Target, the hydrogenase maturation factor HypA from Gammaproteobacteria: MHELSVVRALLTRLKPYQHREIRRITVEVGTMSCVDGERLQFCFDMVKEEAGLSGAELVIQVVPARAECRHCGRHFTPDKAGDACPCSSHDYTLTSGRQLLLTEIGFG

Starting design, a 74-residue minibinder: MSPDERLAARFARVMERHRDFIRRLGPEGLAAILRDFEAIGRRPAREVYGDPRGENVPEPFREAMARVREIAAQ

A model of the two together, with the target as the first chain:
């Protein structure tokens, strides 16, 4: 996933709302997504004025991954792909952490 | 101030805001950011003689790309 492409898609999704003054845009980014939140912020800041959003702030909420271990049944938070459960097993499934979601548009 | 000067001034402010992020970029991250700048600034190929693939990038974008490289080298 190219972060500029994510920003461009975000701008398209915001178009229907731009008849109102957008002040805040909240995006959830999972730690196991392919998207770097800091780079997304940078790309947004670079293009927002041409898009008519100079007064808007992008707020990125990083969502930790959650996993369920198949060996011990424990729910835990892996920091990166390949991290083990506290029981040392690598046999788990992710239950969340891959999100890339526009969750809120705040108006002025 | 000209439109190009306004754009350059805005890019300078954004670079300063994100200085620490830029300093932390590795080679792959730097290349990705530079590709983003090029994509934002690229003109349509048909409008630029000698640039059939739309690779001509306006000067404010080229200056921003150079500035990103400088910050990343610090």
């Amino acid at each position: 996933m190219h972060e500029l492409s994510v920003v461009r898609a975000l701008l398209t999704r915001l178009k229907p709302y731009q008849h109102r003054e957008i002040r805040r845009i909240t995006v959830e980014v999972g730690t196991m997504s392919c998207v770097d939140g800091e780079r997304l912020q940078f790309c947004f800041d670079m293009v927002k004025e041409e898009a008519g959003l100079s007064g808007a702030e992008l707020v990125i909420q990083v969502v930790p991954a959650r996993a369920e271990c198949r060996h011990c049944g424990r729910h835990f938070t892996p920091d990166k792909a390949g991290d083990a459960c506290p029981c040392s097993s690598h046999d788990y499934t992710l239950t969340s952490g891959r999100q890339l979601l526009l969750t809120e548009i705040g108006f002025g | 101030m000209s439109p190009d000067e306004r754009l350059a001034a805005r890019f300078a402010r954004v670079m300063e805001r994100h200085r620490d992020f830029i300093r932390r970029l590795g080679p792959e991250g730097l290349a990705a950011i530079l590709r983003d700048f090029e994509a934002i600034g690229r003109r349509p190929a048909r409008e630029v003689y000698g640039d059939p693939r739309g690779e001509n990038v306006p000067e404010p974008f080229r200056e921003a790309m150079a500035r990103v490289r400088e910050i990343a080298a610090q």

The site on HypA was mostly helical. Target F42, M46 and V47 formed a hydrophobic patch with L4, bordered by the target's charged E38, R39, D45, K48, E49 and E50. The binder covered it with two helices, using residues from R10 to R24 on helix 1 and from A32 to I40 on helix 2. All structures and binding outcomes here were computed, not measured.

Each mutant was made from the current lead, the best design up to that point. Residues belong to the binder unless marked as the target's.

## Mutant 1: F37V

Predicted binding for the F37V mutant came out about level with the starting design. F37, on helix 2, had rested against target F42 and M46, whereas the smaller valine touched target L4. M15 picked up a contact with target M46, which may have compensated for the missing ring. The starting design remained the lead.

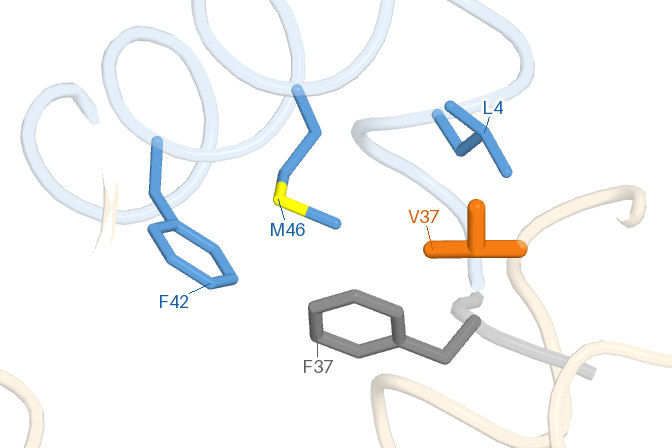
F37V with the old side chain in gray, the new one in orange, and target L4, F42 and M46 in blue. In every panel, a dashed line is a polar contact in that particular model; only those that persist from model to model count as bonds in the text.

## Mutant 2: I22M

When I22M was made, the binder was predicted to bind worse. I22 on helix 1 had only grazed target F42, and the longer methionine packed against it. However, the binder shifted, separating F37 from target F42 and I40 from target V47. The added contact seems to have come at the expense of existing packing.

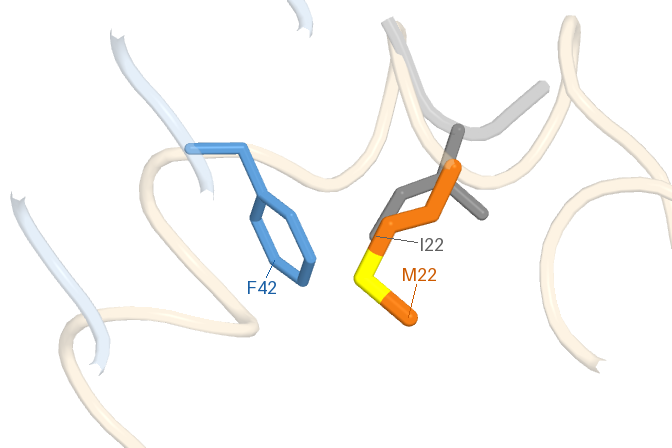
I22M beside target F42.

## Mutant 3: H18K

In the predictions, H18K appeared to compromise binding severely. H18 on helix 1 had lain against target Q41 and F42 while hydrogen bonding to target D45. The lysine mutant could not be placed reliably, so there were no new contacts to compare. A positive charge near an aspartate looks attractive, but a flexible lysine probably could not replace a compact ring that both packed and hydrogen bonded.

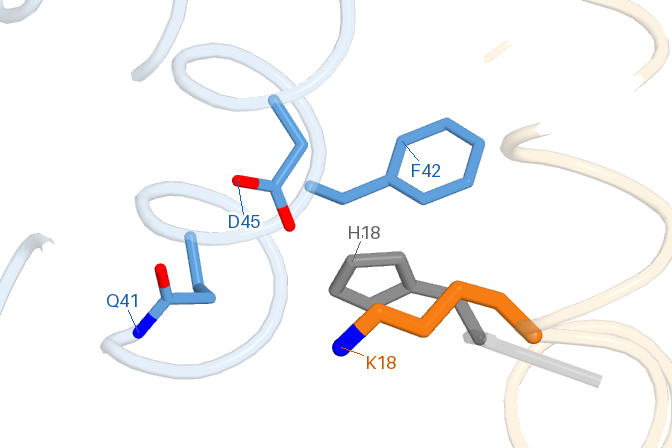
H18K with target Q41, F42 and D45.

## Mutant 4: F11G

F11G was a loss for predicted binding. The helix 1 phenylalanine had covered target M46, and glycine made no lasting contact. The binder moved, and D36 lost its salt bridge to target R39. Removing the ring likely took away hydrophobic support, and glycine also tends to destabilize helices.

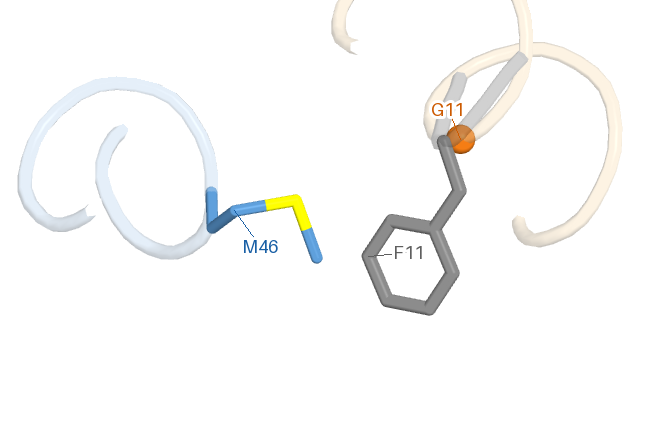
F11G next to target M46.

## Mutant 5: H18M

The binder carrying H18M underperformed the current lead in modelled binding. Methionine kept the packing against target Q41 and F42 and also reached target E38, but the hydrogen bond to target D45 was gone. The setback was milder than with lysine, suggesting that packing supplied part of what histidine offered and its polar contact supplied more.

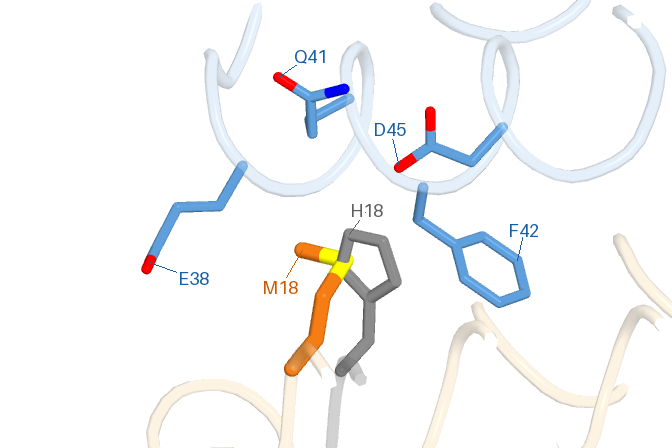
H18M among target E38, Q41, F42 and D45.

## Mutant 6: A32R

For the A32R mutant, the computed result was a gain in binding over the current lead. The backbone of A32, on helix 2, had hydrogen bonded to target R39, while the arginine held no steady contact with the target. Elsewhere, I33 and D36 traded their contacts with target R39 for ones with target M1, and M15 met target M46. These contacts did not clearly explain the gain. A32R was carried forward.

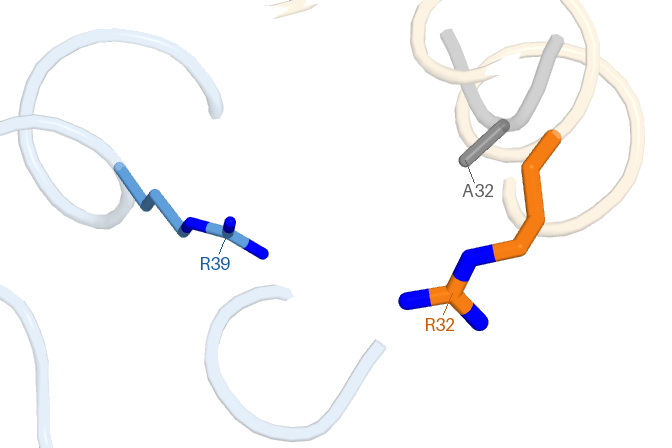
A32R near target R39, with the old binder laid onto the new pose.

## Mutant 7: F21A

With F21A in place, the binder was expected to bind far worse. The F21 ring on helix 1 had spanned target E38, R39 and F42. Alanine only brushed target E38, and the binder shifted. Charged side chains have nonpolar stems, and a broad ring was probably well suited to covering those along with the neighbouring target phenylalanine.

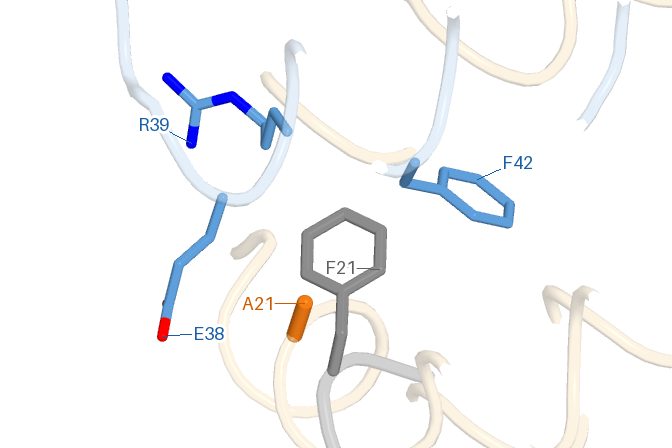
F21A facing target E38, R39 and F42.

## Mutant 8: R10Y and H18Q

Together, R10Y and H18Q appeared to weaken predicted binding greatly. On helix 1, tyrosine gave up the R10 salt bridge to target E50, instead lying against target K48 and E49 and hydrogen bonding to the backbone of target D45. Q18 kept the hydrogen bond to target D45 and the contact with target F42, but lost target Q41. The missing charge, the missing histidine ring or both could have been responsible.

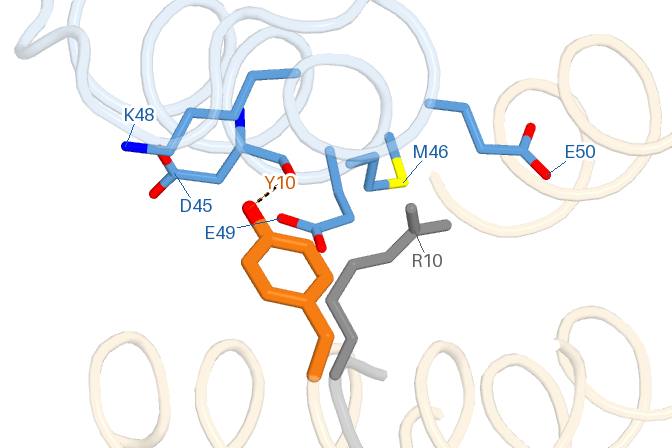
R10Y with target D45, M46, K48, E49 and E50.

## Mutant 9: F37V with R32 present

F37V, now made in the A32R lead, was a loss for computed binding. Here F37 had touched target L4, M46 and V47, and valine retained only M46 of the three. The same mutation had been neutral in the starting design. One possible reason was that M15 already contacted target M46 in this lead, so that compensation was no longer there to gain.

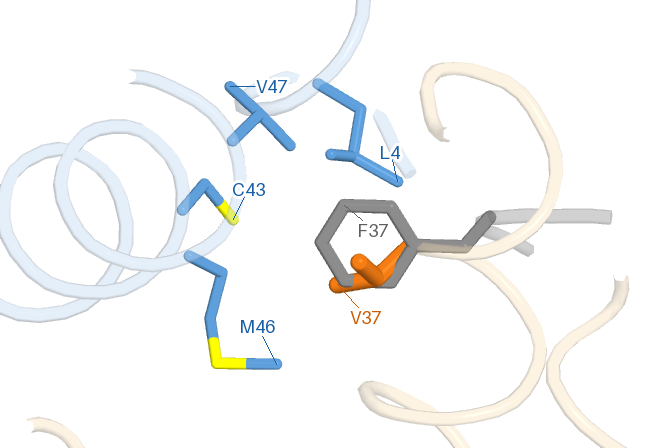
F37V with target L4, C43, M46 and V47.

## Mutant 10: R32A and P44H

The binder carrying R32A and P44H outperformed the current lead in predicted binding. P44 on helix 2 had made no stable target contact, whereas histidine hydrogen bonded to target E50. With alanine back at position 32, I33 again packed against target R39 and D36 recovered its salt bridge there.

This became the lead. It differed from the start only by P44H, which pointed to that mutation as useful. The new hydrogen bond may have helped, as may removing a proline from a helix.

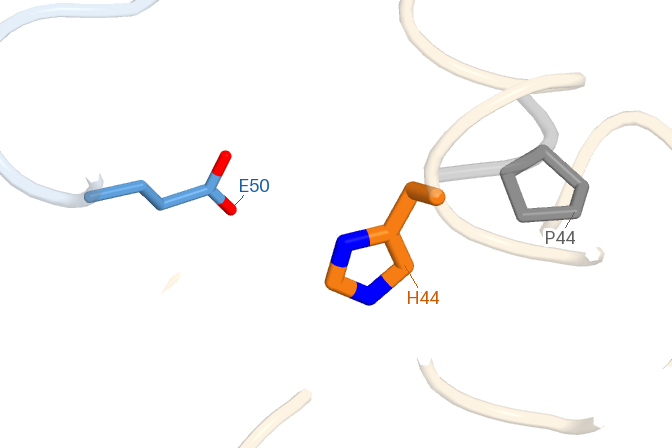
P44H beside target E50.

## Mutant 11: F21Q

Modelled binding for the F21Q mutant fell below that of the current lead. Glutamine hydrogen bonded to the backbone of target E38 and R39 and still leaned on the glutamate, but lost the ring's packing against target R39 and F42. The D36 salt bridge and H44 hydrogen bond also disappeared. Taken with F21A, this suggested that position 21 needed a large hydrophobic surface that polar contacts could not fully replace.

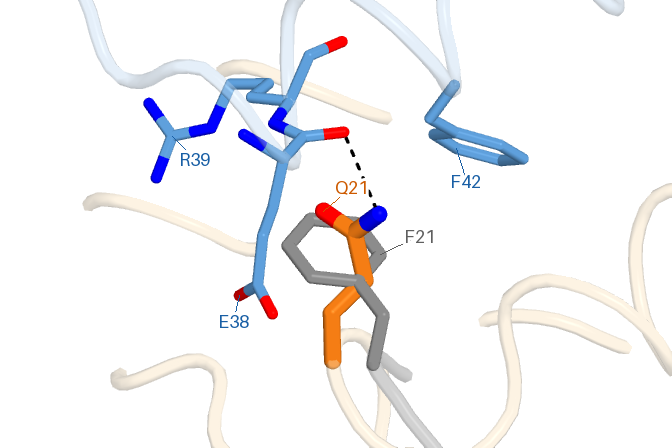
F21Q with target E38, R39 and F42.

## Mutant 12: F37I

Once F37I was made, the binder was predicted to bind better, and the mutation was kept. Isoleucine contacted target F42 and M46 just as phenylalanine had. R10 gained hydrogen bonds to the backbone of target D45 and M46, and M15 settled against target M46, although H44 lost its bond to target E50.

Isoleucine may have been small enough to let helix 1 seat better, yet large enough to reach both target residues, which valine never did. Valine was tried in different backgrounds, though, so that comparison was indirect.

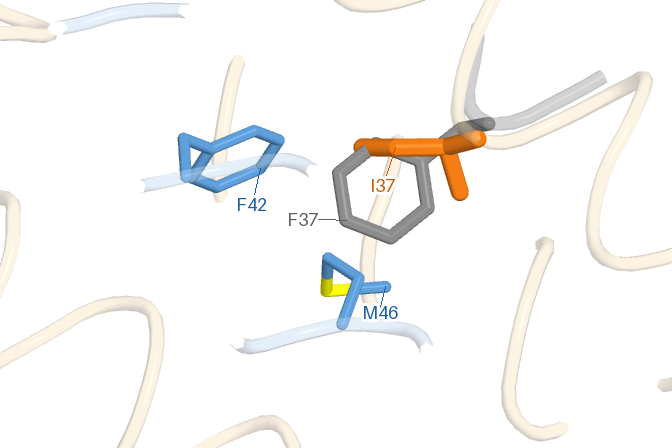
F37I against target F42 and M46.

## Mutant 13: R17H

According to the predictions, R17H appeared to be neutral, and the lead was unchanged. R17 on helix 1 had formed a salt bridge with target D45 while sitting close to the positive target K48. Histidine made only glancing contact with target D45. Losing an attraction and a repulsion together may have roughly cancelled out.

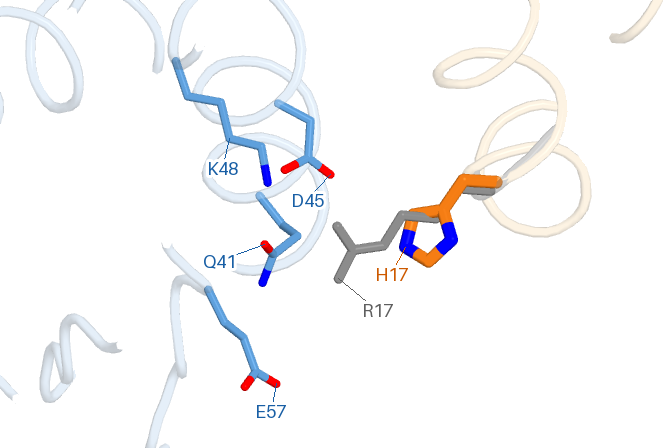
R17H with target Q41, D45, K48 and E57.

## Mutant 14: V14W

V14W was a loss for expected binding. V14 on helix 1 had nestled among target F42, D45 and M46. Tryptophan lay against target D45 and K48 and hydrogen bonded to the aspartate's backbone, giving up both hydrophobic partners. R10 also lost its hydrogen bonds to the target backbone. The ring was probably too large for the space valine had filled.

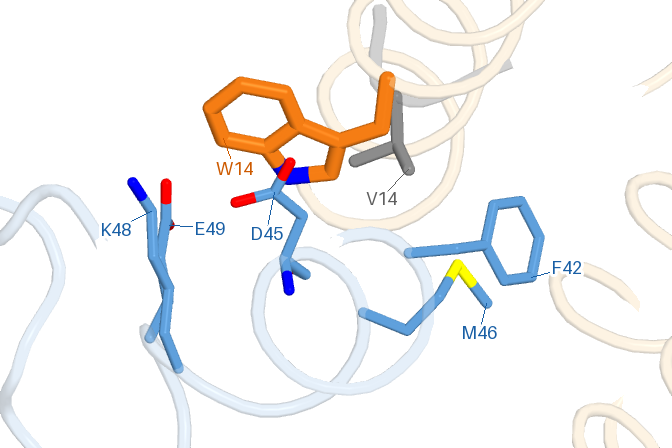
V14W among target F42, D45, M46, K48 and E49.

## Mutant 15: F11I and R24F

The binder carrying F11I and R24F roughly matched the current lead in computed binding, and neither helix 1 mutation was kept. I11 scarcely reached target M46, and F24 lost the arginine's salt bridge to target E38 without finding another partner. I37 also left target M46, but F61 moved against it and H44 regained its bond to target E50. Those new contacts may have offset the losses, though the two mutations were not tested separately.

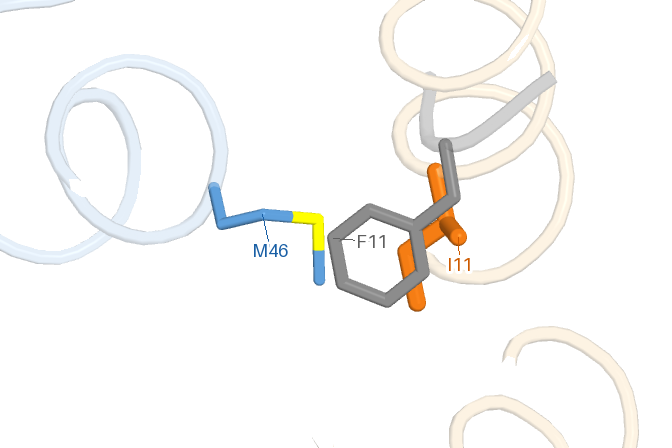
F11I beside target M46.

## Mutant 16: F11K and M15Q

For the mutant combining F11K and M15Q, the predicted result was a large loss in binding. On helix 1, F11 had packed against target M46, and M15 against target F42 and M46. No trustworthy arrangement of the mutant complex emerged. Placing a charge and an amide against this hydrophobic patch was the likely cause, but the blame could not be divided between them.

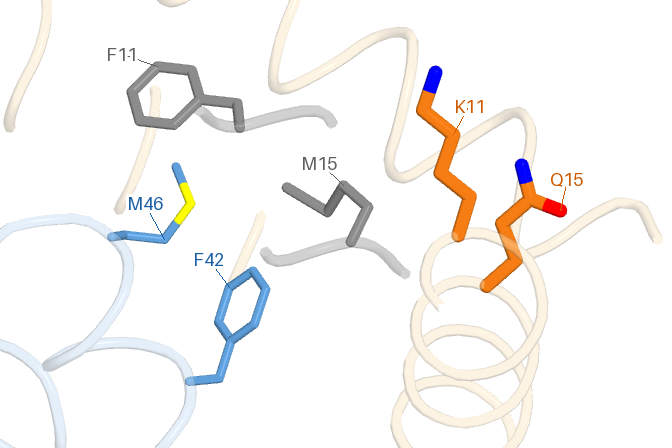
M15Q and F11K near target F42 and M46, with the mutant laid onto the earlier design's pose.

## The overall lead

The best design was mutant 12, which differed from the start by F37I and P44H. Its predicted binding was far better than the starting design's, and its interface was modelled with confidence.

Final sequence: MSPDERLAARFARVMERHRDFIRRLGPEGLAAILRDIEAIGRRHAREVYGDPRGENVPEPFREAMARVREIAAQ

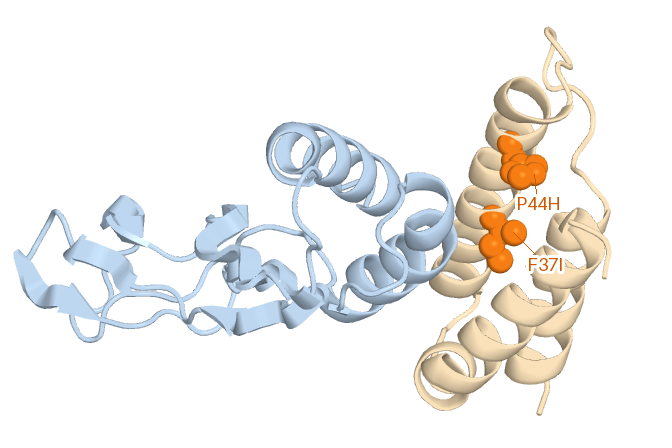
The final complex, with the target in pale blue, the binder in pale orange, and the side chains changed by F37I and P44H as orange spheres.

## What HypA wanted from a binder

The predictions favored hydrophobic side chains of matched size over target F42 and M46: a small valine at position 14, a broad phenylalanine at 21 and an isoleucine at 37. F11, M15 and I33 completed that cover, and I40 extended it to target L4 and V47. At position 18 they favored histidine, which combined packing with a hydrogen bond to target D45.

Around the rim, the favored design paired R10 with target E49 and E50, and D36 with target R39. Histidine was preferred to proline at 44, even though its hydrogen bond came and went. The salt bridges from R17 and R24 looked more dispensable, although R24 was only changed as part of a pair.

The predictions argued against stripping the side chain from position 11 or 21, putting a bulky ring at 14, lengthening 22 to methionine, or facing the hydrophobic patch with polar replacements at 21 or at 11 and 15 together. An extra contact generally did not pay when it displaced existing packing on target F42 and M46.